Minibinder design against a bacterial YgiT-type zinc finger protein

A phenylalanine, set between two cysteines in a loop near the N terminus, is the most distinctive residue of this site on a bacterial YgiT-type zinc finger domain-containing protein. All structures and effects below come from computation, and none is confirmed by experiment.

Target sequence: MMICEFCGGKTIKKKVRKVHWLRRQLFIIDDVEAEVCQECGERYYHATTLDAIDRMLAADSLPVKQQLQVQVVGMPASNPA

Starting minibinder, 87 residues: HRRRLSYEEARAQFLEFMRLAAEGRIEPYSFLSIRYLSEDGEERVVEPRPLVSPVEFMRLSEEEQERVIERQYQRYMRFIRRIEARQ

In silico complex, binder last:
Amino acid sequence: MMICEFCGGKTIKKKVRKVHWLRRQLFIIDDVEAEVCQECGERYYHATTLDAIDRMLAADSLPVKQQLQVQVVGMPASNPA
Amino acid sequence: HRRRLSYEEARAQFLEFMRLAAEGRIEPYSFLSIRYLSEDGEERVVEPRPLVSPVEFMRLSEEEQERVIERQYQRYMRFIRRIEARQ
Repeated sequence: MMICEFCGGKTIKKKVRKVHWLRRQLFIIDDVEAEVCQECGERYYHATTLDAIDRMLAADSLPVKQQLQVQVVGMPASNPA
Repeated sequence: HRRRLSYEEARAQFLEFMRLAAEGRIEPYSFLSIRYLSEDGEERVVEPRPLVSPVEFMRLSEEEQERVIERQYQRYMRFIRRIEARQ
């Protein structure tokens, strides 16, 4: 268990869903181990965890669990700025 | 290889992030990823979160926004200085 670098709160280990960018591609990675501050919510990863993710994403085959279709929606022209 | 951000660079990145996140065009996780050596000897990465939610930030006056940006930058610099002092 580590102490949060920003607020001094205690962290807990939990598995999180991480939005991860690699080489201009967006990935959602489930079950990523993180330490999360109970007070302020900052997420801390071991560097080895993120390096393993990058290696996995560079592999010839990915263990894709799900493919999501994401709609990009613009503001209507009549909406005030 | 990453160098520390200047105030001007951090301000620009933060503003663009907050605008996009408040509009729902990106997830409000982090505008920055920092790799560092923690006190327990483990190499860690932290992705600092904004001090004020993106929606709330965009409702602030220009003067209030500048104060938030300054606070955000000082928080970042304080962390960087702490980590650099550890070597």

At the start, the binder's second strand pairs with the backbone of target Tyr45 and Ala47. Binder Val46, Pro48, Arg75 and Phe79 surround that phenylalanine, Phe6, while binder Arg82 and Arg86 form salt bridges to target Glu5. Swaps are made in the binder, and each step is compared with the baseline, the best design so far.

Step 1. Compared with the baseline, the binder carrying S38R shows a predicted loss of affinity. Ser38, in the first strand, has no steady contact. Arginine reaches target Met2, but binder Arg44 loses that same methionine and binder Tyr36 leaves target Glu5, so the new contact may simply displace useful ones.

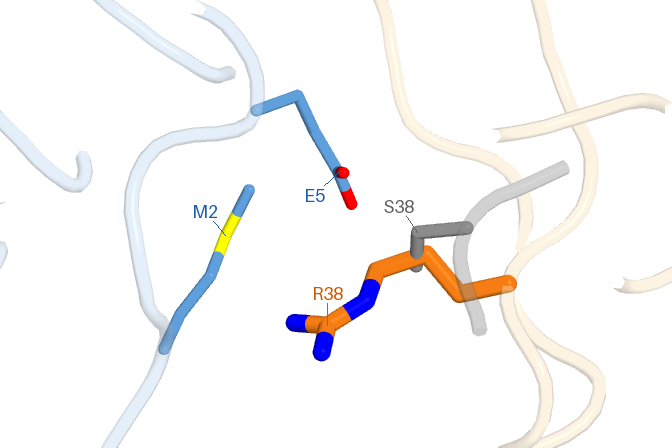
S38R near target Met2 and Glu5, with the old side chain gray, the new one orange and target residues blue. Dashes in these pictures mark polar contacts in a single prediction; the description keeps to bonds found in a majority of the models.

Step 2. The binder is modified by R44L/P48W, and its predicted affinity falls. Arg44, in the second strand, lies across target Met2, Tyr45 and His46 and forms a salt bridge to Glu35. Leucine keeps only Met2 and His46, while Trp48 meets target Phe6 as proline does. The shorter reach at 44 is a plausible cause, though either swap could contribute.

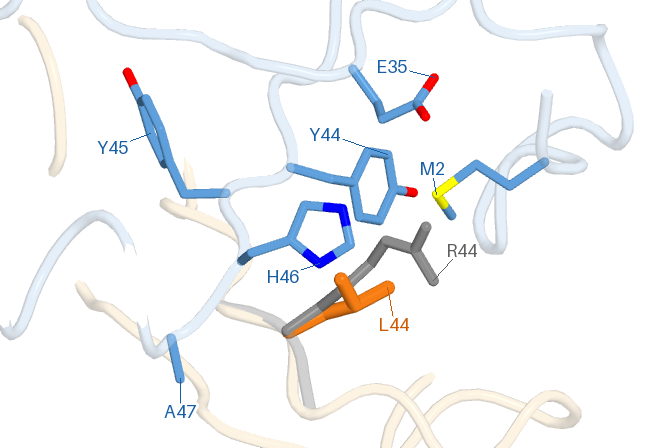
R44L with target Met2, Glu35, Tyr45 and His46.

Step 3. R44W leaves an equally good binder, as far as the prediction can tell. Tryptophan gives up the salt bridge but covers target Met2, Glu35, Tyr44, Tyr45 and His46. Broad coverage apparently can stand in for the charge pair. The baseline keeps Arg44.

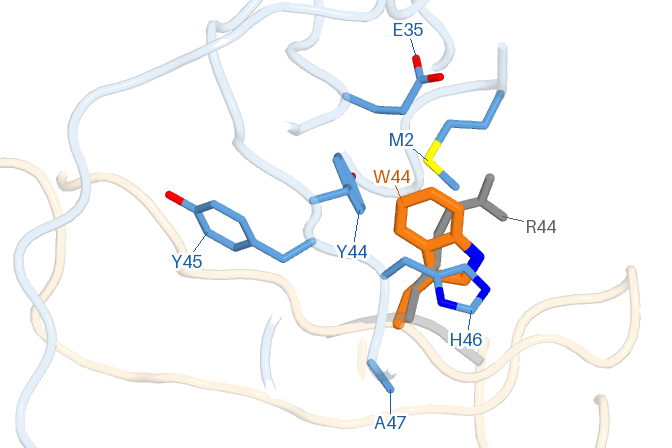
R44W with target Met2, Glu35, Tyr44, Tyr45 and His46.

Step 4. With I26P/Y29N, the binder is predicted to bind more strongly than the baseline. In this binder loop, Ile26 has no steady partner and Tyr29 only grazes target Arg43. Now Pro26 rests against target Trp21, and Asn29 nestles against His20 and Trp21, hydrogen bonding to the histidine and the tryptophan's backbone. A small amide suits an exposed strand edge, and proline may stiffen the loop. Both swaps enter the baseline, with their shares of the gain unresolved.

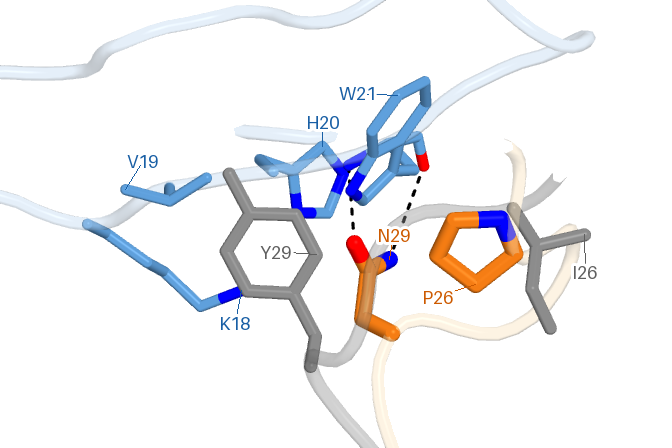
Y29N and I26P near target His20 and Trp21, with the old binder laid onto the new pose.

Step 5. Against the baseline, E43V/P48K shows a drop in computed affinity. Val43 preserves the backbone bond to target Ala47. Lys48 still touches target Phe6 and adds a salt bridge to target Glu42, but binder Arg75 loses both those partners and binder Arg49 loses its backbone bond to that glutamate. The lysine may be competing with its neighbours.

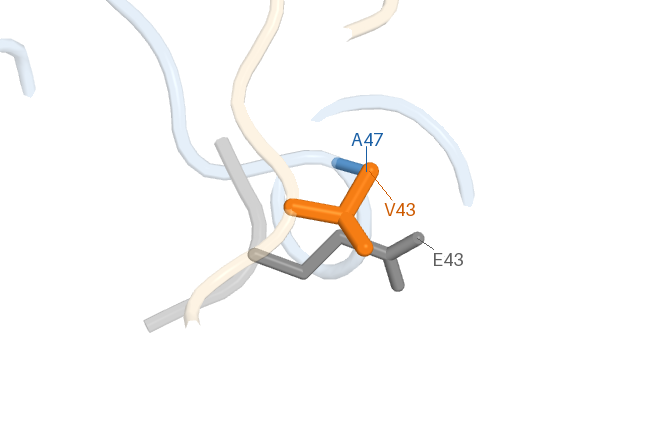
E43V beside target Ala47.

Step 6. R44Q is introduced, and predicted affinity falls sharply. Of the arginine's partners, glutamine retains only target Tyr45. It offers neither the positive charge of arginine nor the broad face of tryptophan, which probably explains why it cannot hold this patch.

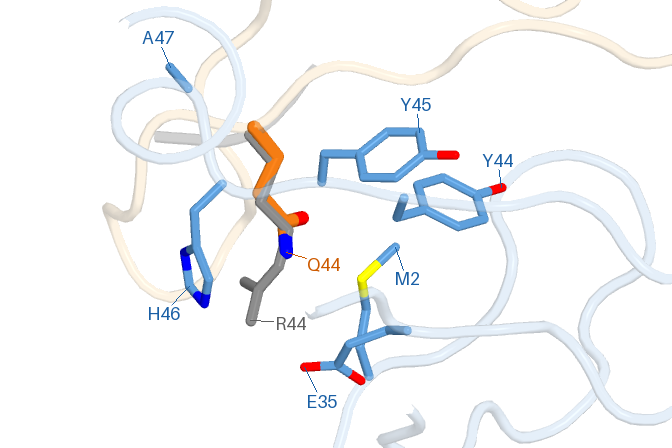
R44Q with target Met2, Glu35, Tyr45 and His46.

Step 7. P26L/N29Y leaves a weaker binder in the prediction. Leu26 loses the proline's contact with target Trp21. Tyr29 touches that tryptophan but makes none of the asparagine's hydrogen bonds, so much of what the loop gained in step 4 is undone.

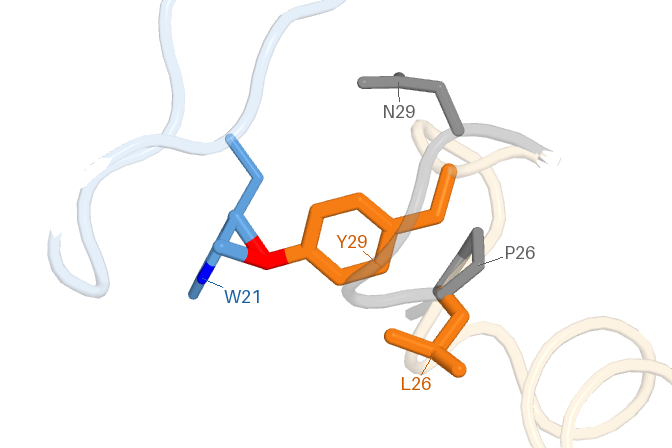
N29Y and P26L near target Trp21, with the old binder laid onto the new pose.

Step 8. The P26E/P48D binder is expected to bind more weakly than the baseline. Glu26 only brushes target Trp21. Asp48 stays against target Phe6 but brings a negative charge close to target Glu42. Lost packing and charge repulsion are both plausible costs.

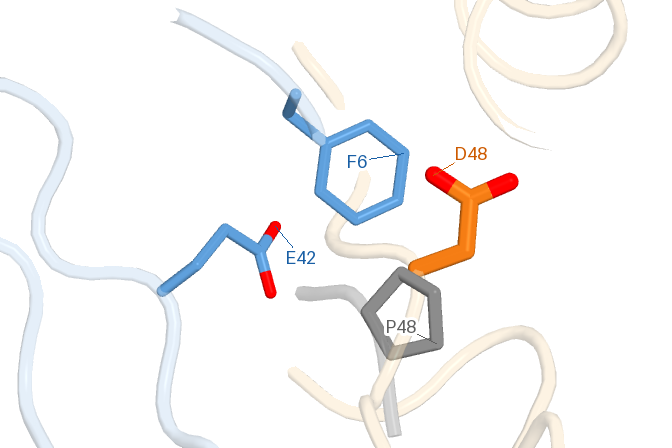
P48D with target Phe6 and Glu42.

Step 9. Relative to the baseline, R75V shows a loss of modelled affinity. Arg75, in the third helix, both flanks target Phe6 and forms a salt bridge to target Glu42. Valine keeps the ring contact alone, suggesting that the long, charged side chain matters here.

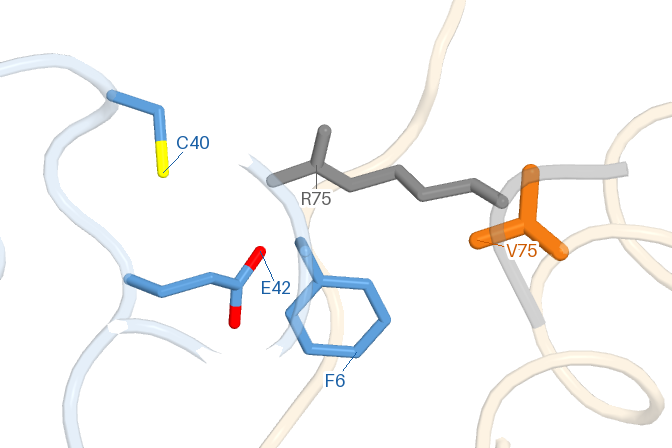
R75V with target Phe6, Cys40 and Glu42.

Step 10. The binder takes V46Q/I83K, and its predicted affinity drops steeply. Gln46 keeps the valine's contacts with target Phe6 and Tyr44 and hydrogen bonds to target Glu42, while Lys83 adds a salt bridge to target Glu5. However, binder Tyr36 loses target Glu5 and Tyr44, and binder Pro48 loses Phe6. The polar additions seem to disturb the aromatic packing, though neither is tested alone.

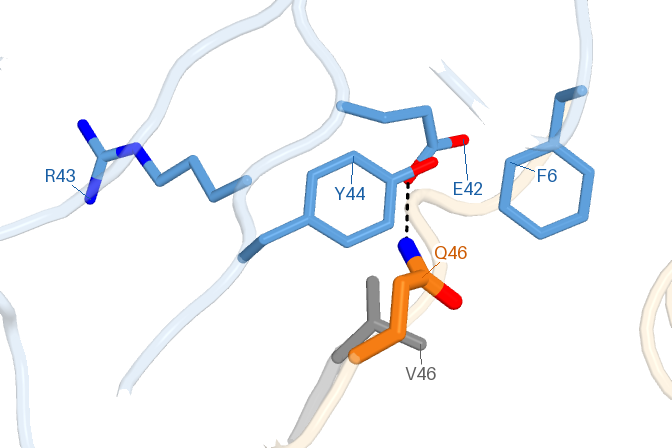
V46Q with target Phe6, Glu42 and Tyr44.

Step 11. R59I leaves what is predicted to be a much weaker binder. Arg59, in the second helix, makes only glancing contact with target Met75, and isoleucine has no steady partner. Binder Tyr36 also leaves target Glu5, but these small changes do not explain so large an effect.

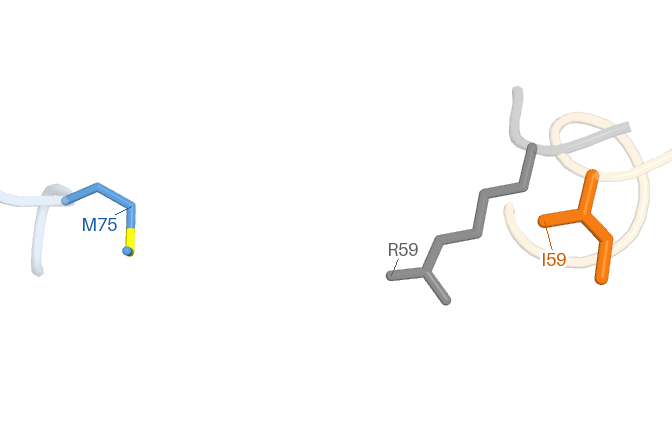
R59I near target Met75.

Step 12. With A10F, the binder is computed to bind more strongly than the baseline. Neither residue at this first-helix position has a steady target contact. Elsewhere, binder Glu27 gains a hydrogen bond to the backbone of target Arg24, and binder Val46 reaches target Glu42. The effect is presumably indirect, perhaps through packing within the binder. Phe10 joins the baseline.

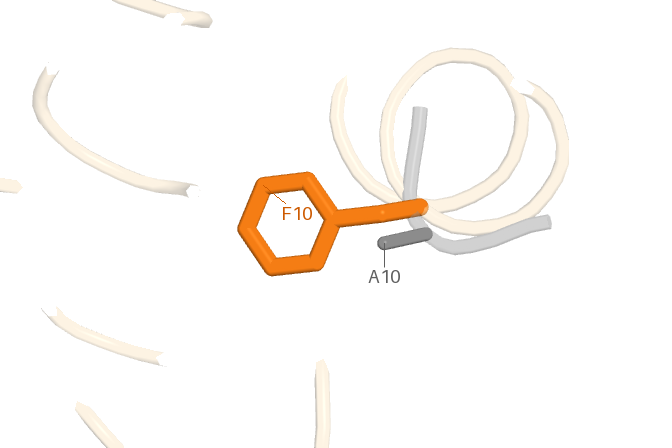
A10F, with no target residue close enough to be drawn.

Step 13. Compared with the baseline, V45L shows lower predicted affinity. Leucine keeps the backbone bond to target Tyr45 and the contact with Leu50, but loses Ala47. Valine's compact, beta-branched shape probably suits both the strand and the space beside this target helix.

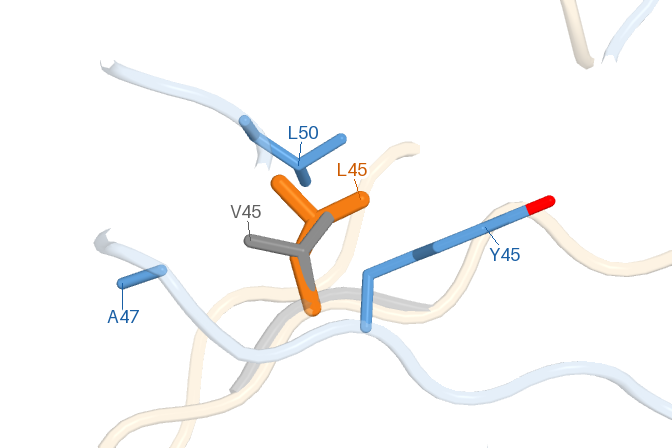
V45L with target Tyr45, Ala47 and Leu50.

Step 14. N29W/R35Y modifies the binder, and its expected affinity falls. Trp29 trades the hydrogen bonds to target His20 and Trp21 for contact with Val19, and binder Glu27 loses target Arg24. In the first strand, Tyr35 touches target Ala47 but gives up the arginine's salt bridge to Asp51. Either loss of polar pairing could be responsible.

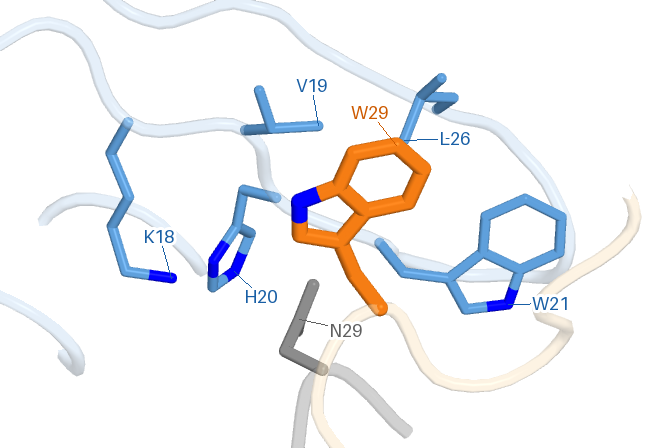
N29W with target Val19, His20 and Trp21.

Step 15. E43L/R44N leaves a weaker binder by prediction. Leu43 meets target Ala47 just as glutamate does. Asn44 only skims the patch that arginine covers, losing the salt bridge to target Glu35 and a hydrogen bond to His46. This fits a need for reach at 44, although the swaps are not separated.

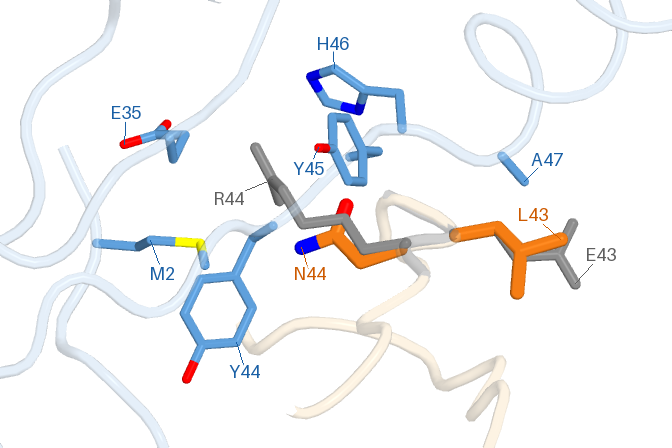
R44N and E43L with target Glu35, Tyr45, His46 and Ala47.

Step 16. The N29Y/R44W binder is modelled as binding more weakly than the baseline. Trp44 again spreads over target Glu35, Tyr44, Tyr45 and His46. Tyr29 merely grazes target Trp21, without the asparagine's hydrogen bonds, and binder Glu27 loses target Arg24. Since R44W is neutral in step 3, the loop swap is the likelier cause.

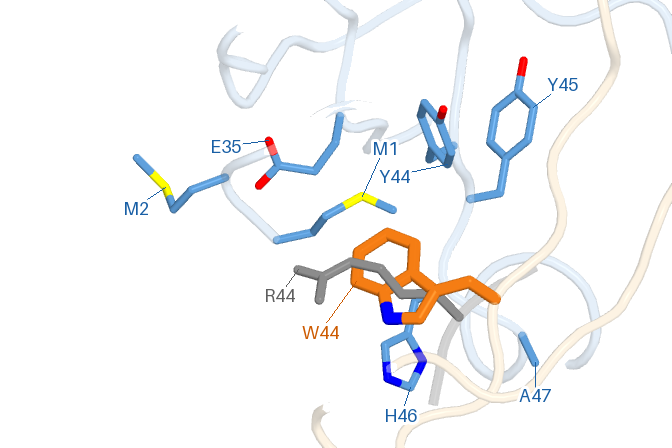
R44W with target Glu35, Tyr44, Tyr45 and His46.

Step 17. N29Y alone shows a predicted loss of affinity against the baseline. Tyrosine leans on target Val19 instead of bonding to His20 and Trp21, and binder Glu27 loses its bond to the backbone of target Arg24. This isolates position 29, where a ring apparently cannot replace the small amide.

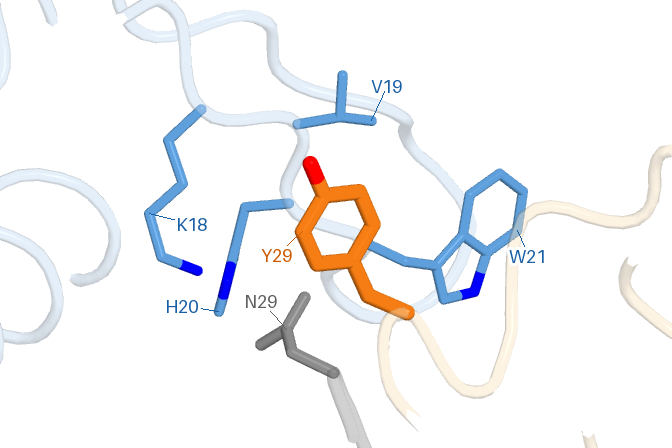
N29Y with target Val19, His20 and Trp21.

Step 18. The binder receives E27L, and its computed affinity holds about steady. Glu27 lies against target Arg23 and Arg24, whereas leucine contacts Trp21 and bonds backbone to backbone with Arg24. Binder Pro28 gains a backbone bond to target Arg23, while binder Asn29 loses Trp21 but keeps its hydrogen bond to His20. Gains and losses seem to cancel, and the baseline keeps Glu27.

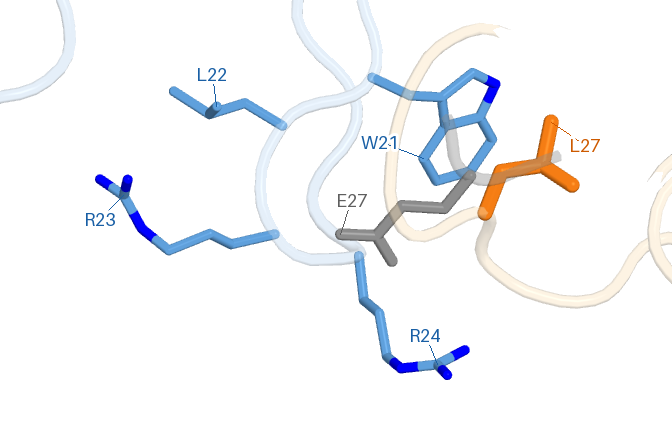
E27L with target Trp21, Arg23 and Arg24.

Step 19. E27D/N29F leaves a binder that is predicted to be weaker. Both new side chains only brush target Trp21. The shorter Asp27 loses target Arg23 and Arg24, and the Phe29 ring cannot make the asparagine's hydrogen bonds, so the loop probably loses its grip.

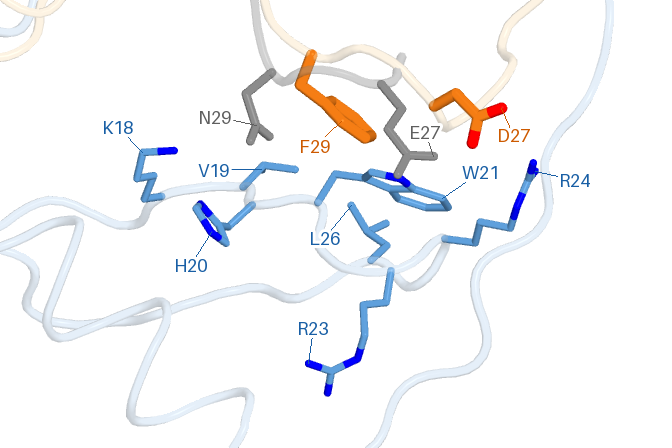
N29F and E27D with target His20, Trp21, Arg23 and Arg24.

The best design is that of step 12, carrying A10F/I26P/Y29N. It is predicted to bind far more strongly than the start, with a confidently modelled interface.

Final sequence: HRRRLSYEEFRAQFLEFMRLAAEGRPEPNSFLSIRYLSEDGEERVVEPRPLVSPVEFMRLSEEEQERVIERQYQRYMRFIRRIEARQ

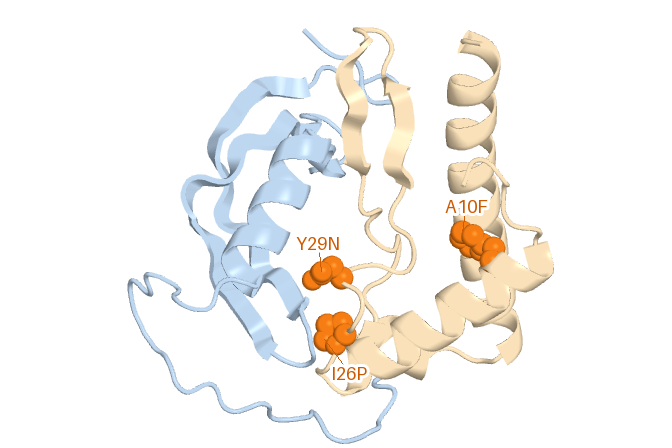
The final complex, with the target pale blue, the binder pale orange and side chains that differ from the start as orange spheres.

For this target, the predictions favor a binder strand paired with target Tyr45 and Ala47, with compact valine at binder position 45 and a large side chain, arginine or tryptophan, at 44. Around target Phe6 they favor keeping binder Val46, Pro48 and Phe79, with Arg75 bridging to target Glu42. Binder Arg82 and Arg86 pair with target Glu5, and Arg35 with target Asp51, though none is tested alone.

At target His20 and Trp21, the predictions favor asparagine at binder position 29, accompanied by Pro26, while 27 accepts glutamate or leucine. Binder Phe10 and Arg59 are also preferred, for reasons the contacts leave unclear. They disfavor aromatic rings at 29, shorter side chains at 44 and arginine at 38. Designs that add polar or charged residues at 46 or 48, beside target Phe6, also fare worse, though each carries a second swap.